Mutating a nanobody against DsrE

A phenylalanine, set just after a proline in a surface loop, marked the nanobody's site on the bacterial sulfur reduction protein DsrE. Neighboring helices supplied most of the remaining surface. Every structure and mutational effect described here was computed by a predictive model, and none was measured.

The target sequence was: MSNTFCVTITHCKTDGDKATLGFVVANAAQGSEKQTMVFLSSDGVYCAVPEEMVKINEGGPFAPLKDLVEKFIKAGGKIYVCTPCMKKRGITEADLIEGATPAGGAALVEWLSNGSPSVAY

The starting nanobody sequence was: QVQLVETGGGSVQAGDSLTLSCAASERISSFLILGWYRQVPGKEREPVAALEVHGDFKNYADSVEGRFTISRDNAKNTMYLRMSSLKPEDTAVYYCAALRLLPSGGYYLYWGQGTQVTVSS

Predicted complex (target, then binder):
């Protein structure tokens, strides 16, 4: 079995708690030496937009979302952002944090088809 | 069922140091986040410090940054709060907390019973 992990996140502005917890879990997986991918879709695409991610600070015990996203990227975590979800919201690739990649559902399906466990937020 | 027990509280003078301990009834490496909170009578319980277990990432309230340090010892099943340069404003009941991820993707936050810290001028 692959040593991979996936976290899907569908909230940011709509539920900062879920956005935050999703990245806490992603960092825990990456810190446990699993190759981890976060797939951002629906409202979750805003987690990769610096202007929006900085607004999410749920407070203790959680670090601010910006810190969690940056740490995840620095640790080699992968972030894919749903392209149709971006288009619907007027988000372009230039609006994304460096390290986040626009992607379609095929990338998610491929990742999971290799046997990766996943959790959804 | 998870029990967290704080020790090390007491009365000290301003400028002193004090280390709080929190023993857990389960392996502390099984939690996602470890934390310390404090409460002054008549006010809301506020976060003081947190540690993301995987990757050992720490964050602190602004009022204690540079003076307090959260740490853990997995072998002793114990987390710590080392408090230095204590001020009368640090007087409070201190609580340890631990966050466990649920299979559903949610979480439980477990609390200790609290230990009093009193700092006299």
């Amino acid at each position: 079995m692959s040593n991979t992990f996936c976290v899907t996140i569908t909230h940011c502005k709509t539920d900062g708690d879920k956005a935050t917890l999703g990245f806490v879990v992603a960092n825990a997986a990456q810190g446990s030496e699993k190759q981890t991918m976060v797939f951002l879709s629906s409202d979750g695409v805003y987690c990769a937009v610096p202007e929006e991610m900085v607004k999410i600070n749920e407070g203790g015990p959680f670090a601010p979302l910006k810190d969690l996203v940056e740490k995840f990227i620095k640790a080699g975590g992968k972030i894919y952002v749903c392209t149709p979800c971006m288009k619907k919201r007027g988000i372009t690739e230039a609006d994304l944090i460096e390290g986040a990649t626009p992607a379609g559902g095929a990338a998610l399906v491929e990742w999971l088809s290799n046997g990766s466990p996943s959790v959804a937020y | 069922q998870v029990q967290l027990v704080e020790t090390g509280g007491g009365s000290v003078q301003a400028g002193d140091s004090l280390t709080l301990s929190c023993a857990a009834s389960e392996r502390i490496s099984s939690f996602l986040i470890l934390g310390w909170y404090r409460q002054v009578p008549g006010k809301e319980r506020e976060p003081v410090a947190a540690l993301e277990v995987h990757g050992d990432f720490k964050n602190y309230a602004d009022s204690v940054e540079g003076r307090f340090t959260i740490s853990r010892d997995n072998a002793k099943n114990t987390m710590y709060l080392r408090m230095s340069s204590l001020k009368p404003e640090d007087t409070a009941v201190y609580y340890c907390a631990a966050l466990r991820l649920l299979p559903s993707g949610g979480y439980y936050l477990y609390w200790g019973q609290g230990t009093q810290v009193t700092v006299s001028s």

Residues were numbered sequentially along each chain, without an antibody scheme. At the start, the nanobody's Ile33, Leu99 and Tyr107 gathered around that phenylalanine, target Phe62, while CDR2 reached target Pro61, Ala28 and Lys71. Each mutant was built from the best design so far, the incumbent, and compared with it.

The first mutant, L32Q with Y107P, was predicted to bind far less strongly than the incumbent. Leu32 in CDR1 had rested on target Val24, and Tyr107 in CDR3 on target Leu21 and Phe62. The mutant could not be placed reliably. Both mutations plausibly removed nonpolar contact, but their effects could not be separated.

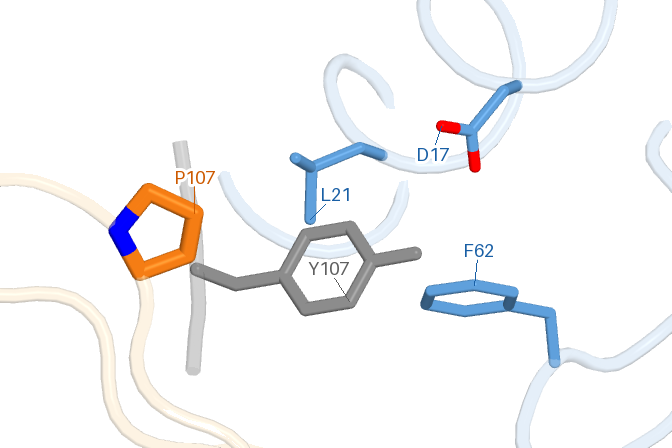
Y107P is overlaid on the earlier pose near target Asp17, Leu21 and Phe62, with the old side chain gray, the new one orange and target residues blue. In every panel, a dashed line is a polar contact in that particular model; the text follows the consensus of the predictions, so the two can differ.

Our model suggested that F57L with G105L greatly hindered recognition of the target. Phe57 in CDR2 had leaned on target Lys71, and the backbone of Gly105 in CDR3 had hydrogen bonded to target Tyr121. With no dependable structure for the mutant, the cause remained unclear.

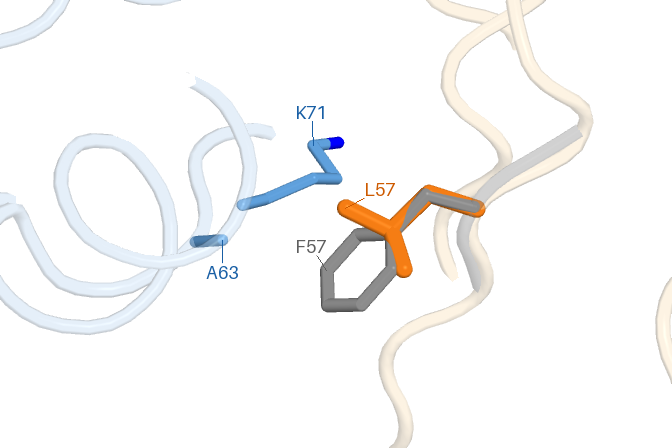
F57L is overlaid on the earlier pose beside target Ala63 and Lys71.

K58E was favorable for predicted binding and was carried forward. Neither lysine nor glutamate at this CDR2 position kept a steady contact with the target, so direct contacts did not explain the gain from reversing the charge.

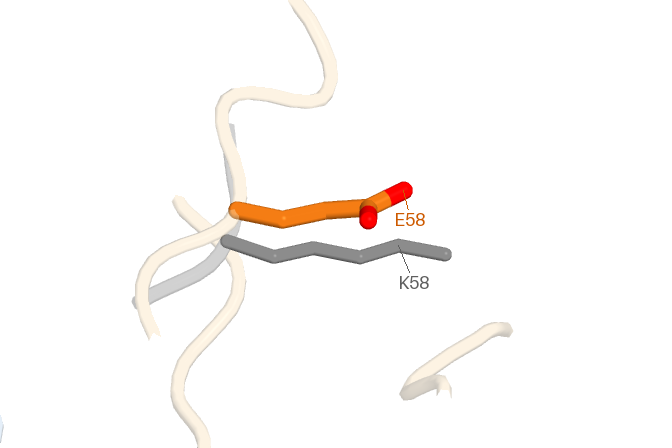
K58E is shown with no target residue near enough to draw.

When F57L and L109M were introduced, the modelled complex was tighter, and this mutant became the incumbent. Phe57 had by now lain against target Ala63, Asp67 and Lys71; leucine kept the first two and exchanged Lys71 for Leu68, perhaps a better nonpolar match. In CDR3, position 109 had no lasting contact before or after, and Leu101 lost target Leu21. Neither mutation could be credited alone.

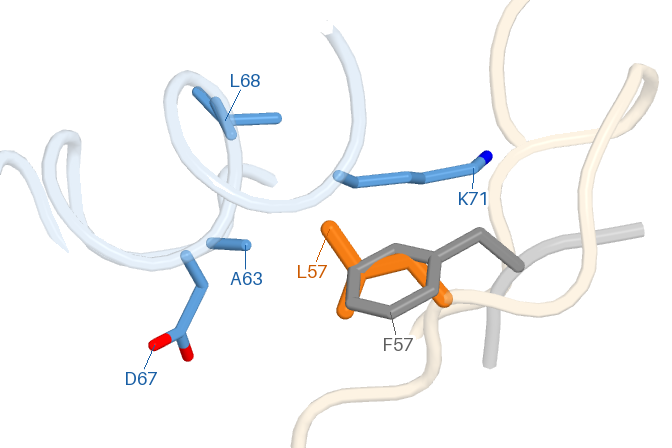
F57L is shown among target Ala63, Asp67, Leu68 and Lys71.

Where L99Y was made, the nanobody's predicted affinity slipped. Leu99 in CDR3 had pressed against target Phe62, whereas tyrosine met Pro61 instead. The larger, more polar ring probably fitted less well beside the phenylalanine.

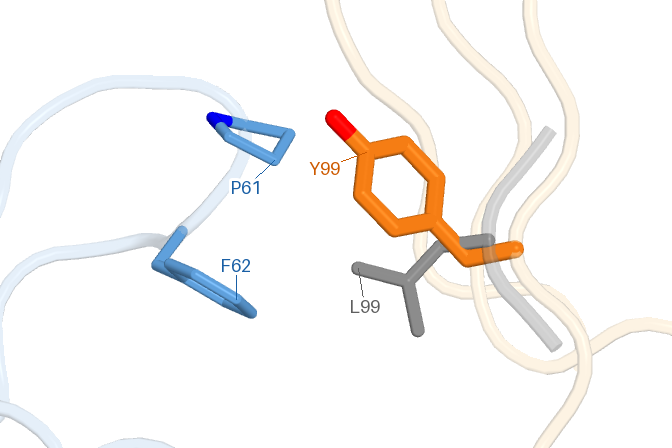
L99Y is shown beside target Pro61 and Phe62.

The G55D mutant was computed to bind far less strongly than the incumbent. Gly55 in CDR2 had only grazed target Lys71. Aspartate formed a salt bridge with it, and nanobody His54 gained contact with target Asn27, including a hydrogen bond to its backbone. However, nanobody Ile33 lost target Val24, and Leu57 lost target Ala63 and Asp67. The new polar bonds apparently came at the expense of more valuable packing.

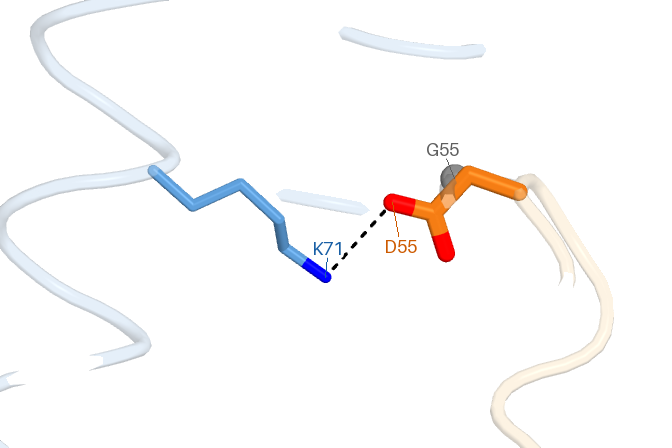
G55D is shown beside target Lys71.

The model indicated that E52K severely hindered recognition. Glu52 in CDR2, salt bridged to target Lys71 in the starting design, now only brushed target Val24, Asn27, Ala63 and Leu68. The mutant had no trustworthy placement. A long, positive side chain may have been hard to accommodate so near the target's lysine.

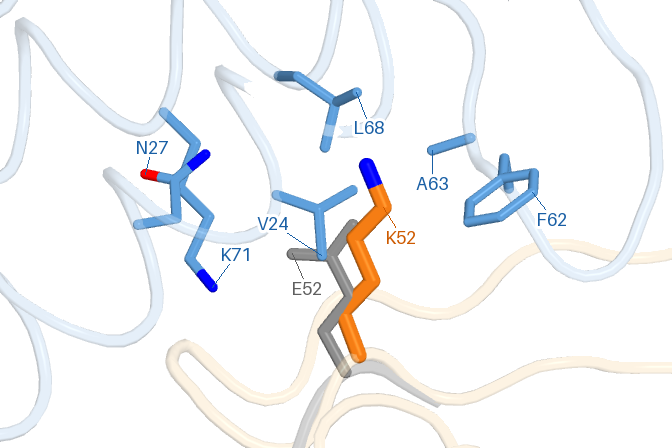
E52K is overlaid on the earlier pose among target Val24, Asn27, Phe62, Ala63, Leu68 and Lys71.

E52H was unfavorable for predicted binding. In place of glutamate's light contacts, histidine lay against target Phe62 and Ala63 and hydrogen bonded to the backbone of Pro61 and Ala63. Meanwhile, nanobody Asn59 lost its own hydrogen bond to target Pro61. Displacing that partner, or giving up the negative charge, may have outweighed the additions.

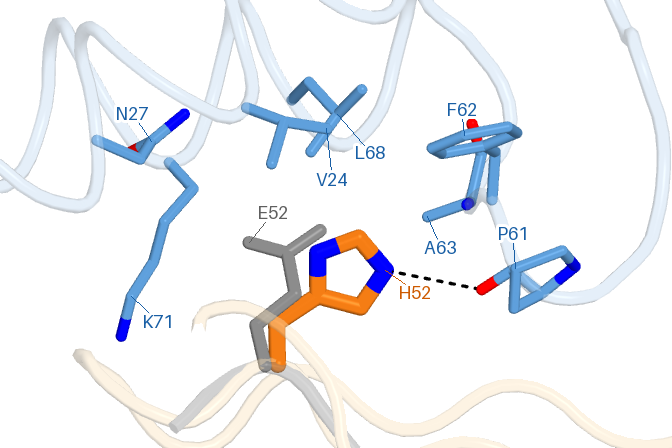
E52H is shown with target Pro61, Phe62, Ala63 and nearby helix residues.

With Y107R introduced, the computed complex was much weaker. The tyrosine had covered target Leu21 and Phe62, and the arginine mutant could not be positioned with confidence. Like the earlier proline, arginine removed an aromatic ring from a nonpolar patch, and this single mutation suggested that the ring mattered.

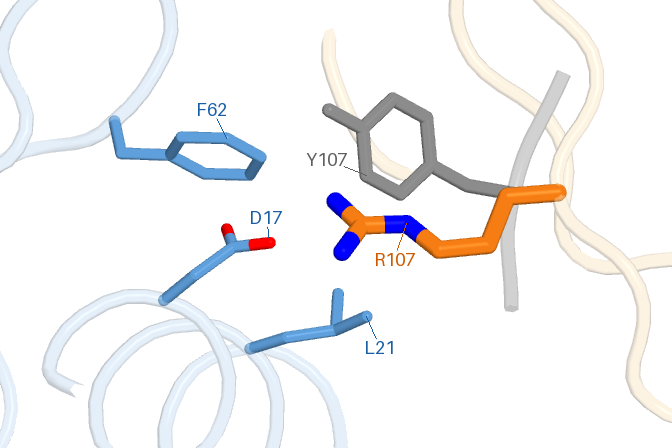
Y107R is overlaid on the earlier pose near target Asp17, Leu21 and Phe62.

Where I33K and E52M were made together, predicted affinity fell steeply. Ile33 in CDR1 had nestled among target Val24, Pro61 and Phe62, while Glu52 had made only glancing contacts. No reliable complex emerged. Burying a lysine was a likely cost, although losing the glutamate could also have contributed.

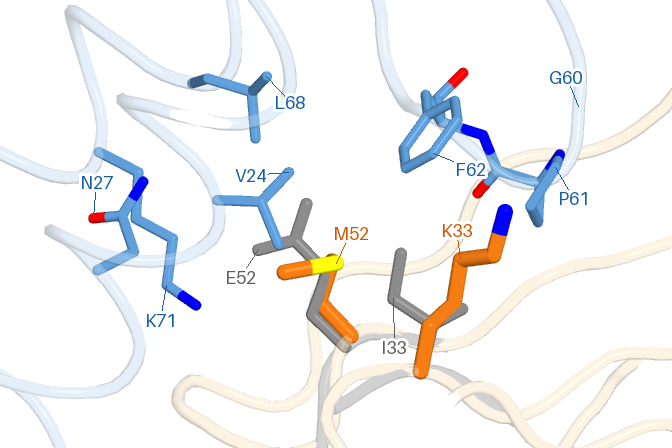
I33K and E52M are overlaid on the earlier pose near target Val24, Pro61, Phe62 and Lys71.

The mutant combining I33R and L99Y was expected to bind far less strongly than the incumbent. Both original side chains had touched target Phe62, and the mutant's arrangement was uncertain. Because L99Y alone had done less harm, arginine at 33 probably added a penalty by bringing bulk and charge into the nonpolar cluster.

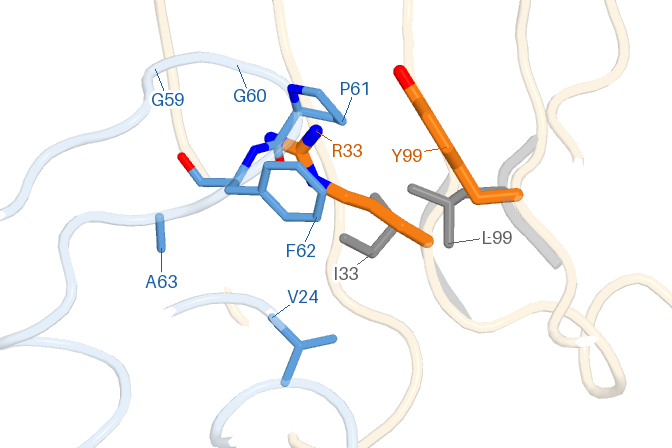
I33R and L99Y are overlaid on the earlier pose near target Val24 and the loop from Gly59 to Ala63.

Our model suggested that A50M hindered recognition. Both alanine and methionine at this CDR2 position contacted target Pro61, which nanobody Leu99 now reached too. Yet nanobody Asn59 lost its hydrogen bond to that proline's backbone, and Leu57 lost target Ala63. The longer side chain seemed to unsettle its neighbors.

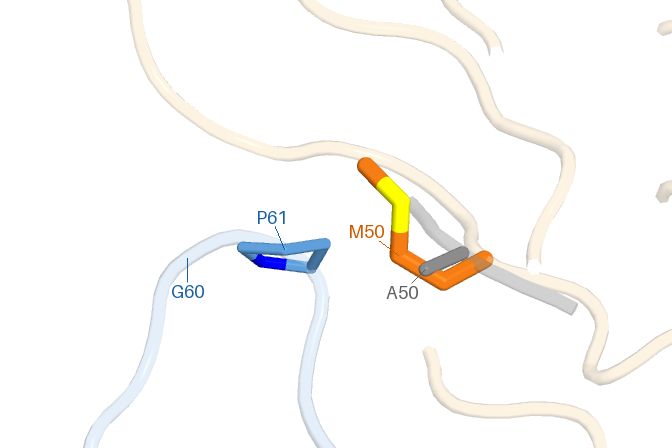
A50M is shown beside target Gly60 and Pro61.

D56V was unfavorable for modelled binding. Asp56 in CDR2 had no stable target contact, and valine merely skimmed target Lys71. These contacts did not account for the loss.

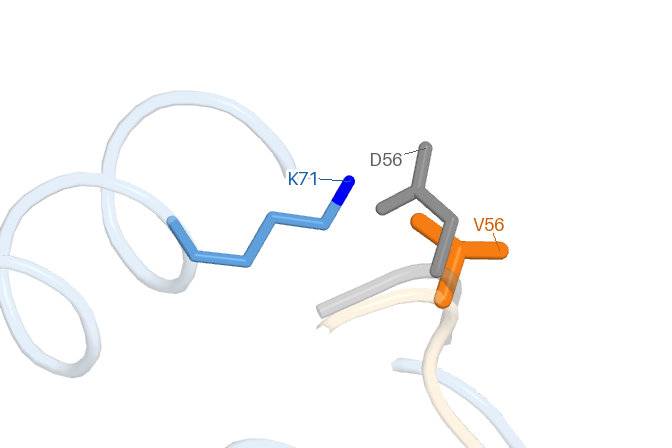
D56V is shown near target Lys71.

When G55S was introduced, the predicted complex was tighter, and the mutation was kept. Where glycine had scarcely reached target Lys71, serine hydrogen bonded to it through its own backbone and settled against target Asn27. Nanobody Leu57 lost target Ala63, but Ile33 retained target Val24. A small, neutral side chain apparently added contact with less disruption than aspartate had caused.

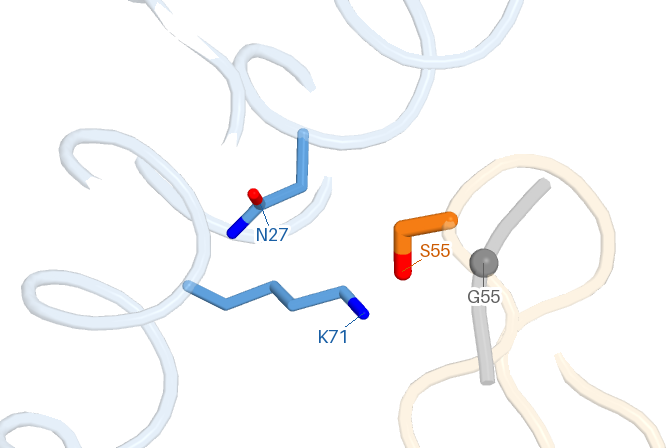
G55S is shown with target Asn27 and Lys71.

Where G105L was made alone, predicted affinity was roughly preserved. Glycine had lightly touched target Leu21 and Tyr121; leucine lay against target Val119 and Tyr121 and made a backbone hydrogen bond to the latter. The extra contact brought no clear benefit, so glycine stayed. This mutant contained both leucines that had fared so badly in the starting design, suggesting that their effect depended on the surrounding sequence.

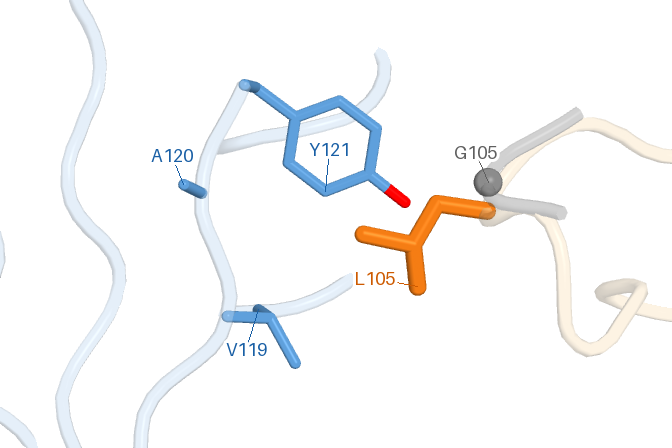
G105L is shown beside target Val119, Ala120 and Tyr121.

The Y108D mutant was predicted to bind about as strongly as the incumbent and was not kept. Unlike its CDR3 neighbor Tyr107, this position had no persistent target contact with either side chain, which probably explained its tolerance.

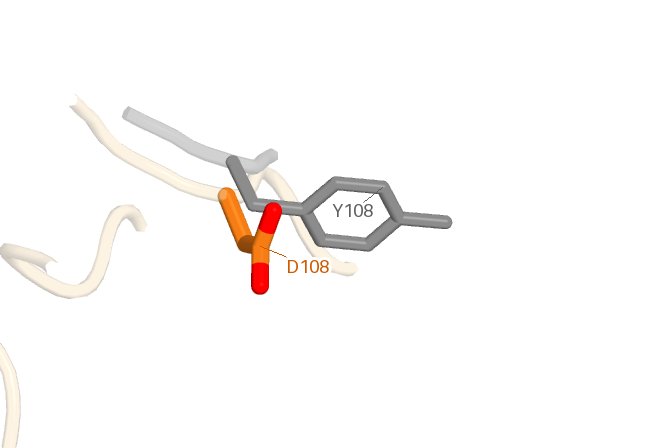
Y108D is shown with no target residue near enough to draw.

The best design overall carried G55S, F57L, K58E and L109M. It was predicted to bind far better than the start, with a confidently modelled interface.

Its sequence was: QVQLVETGGGSVQAGDSLTLSCAASERISSFLILGWYRQVPGKEREPVAALEVHSDLENYADSVEGRFTISRDNAKNTMYLRMSSLKPEDTAVYYCAALRLLPSGGYYMYWGQGTQVTVSS

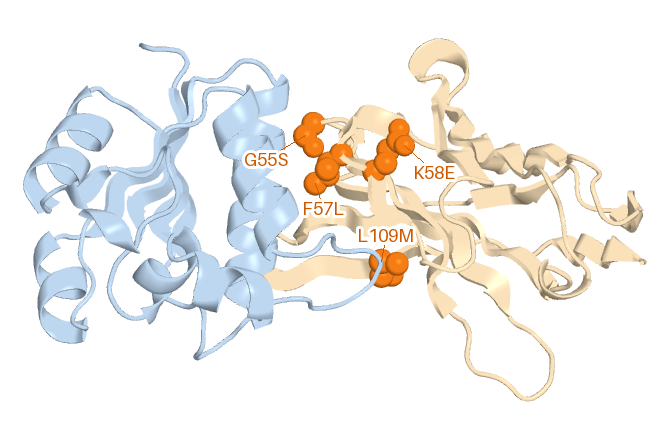
The final complex is shown with the target pale blue, the nanobody pale orange and the side chains that differ from the start as orange spheres.

Taken together, the predictions favored a nonpolar core around target Phe62, Val24 and Leu21, with the nanobody supplying aliphatic side chains at 32, 33 and 99 and an aromatic ring at 107. Beside target Pro61, they favored a small Ala50 and an undisturbed hydrogen bond from Asn59. Toward target Asn27, Leu68 and Lys71, they preferred a CDR2 with small, neutral Ser55 and acidic residues at 52, 56 and 58, along with Leu57, whose benefit was never separated from that of Met109. They argued against positive charge at nanobody positions 33, 52 and 107, extra bulk at 50 and 99, and new polar bonds gained at the cost of existing contacts.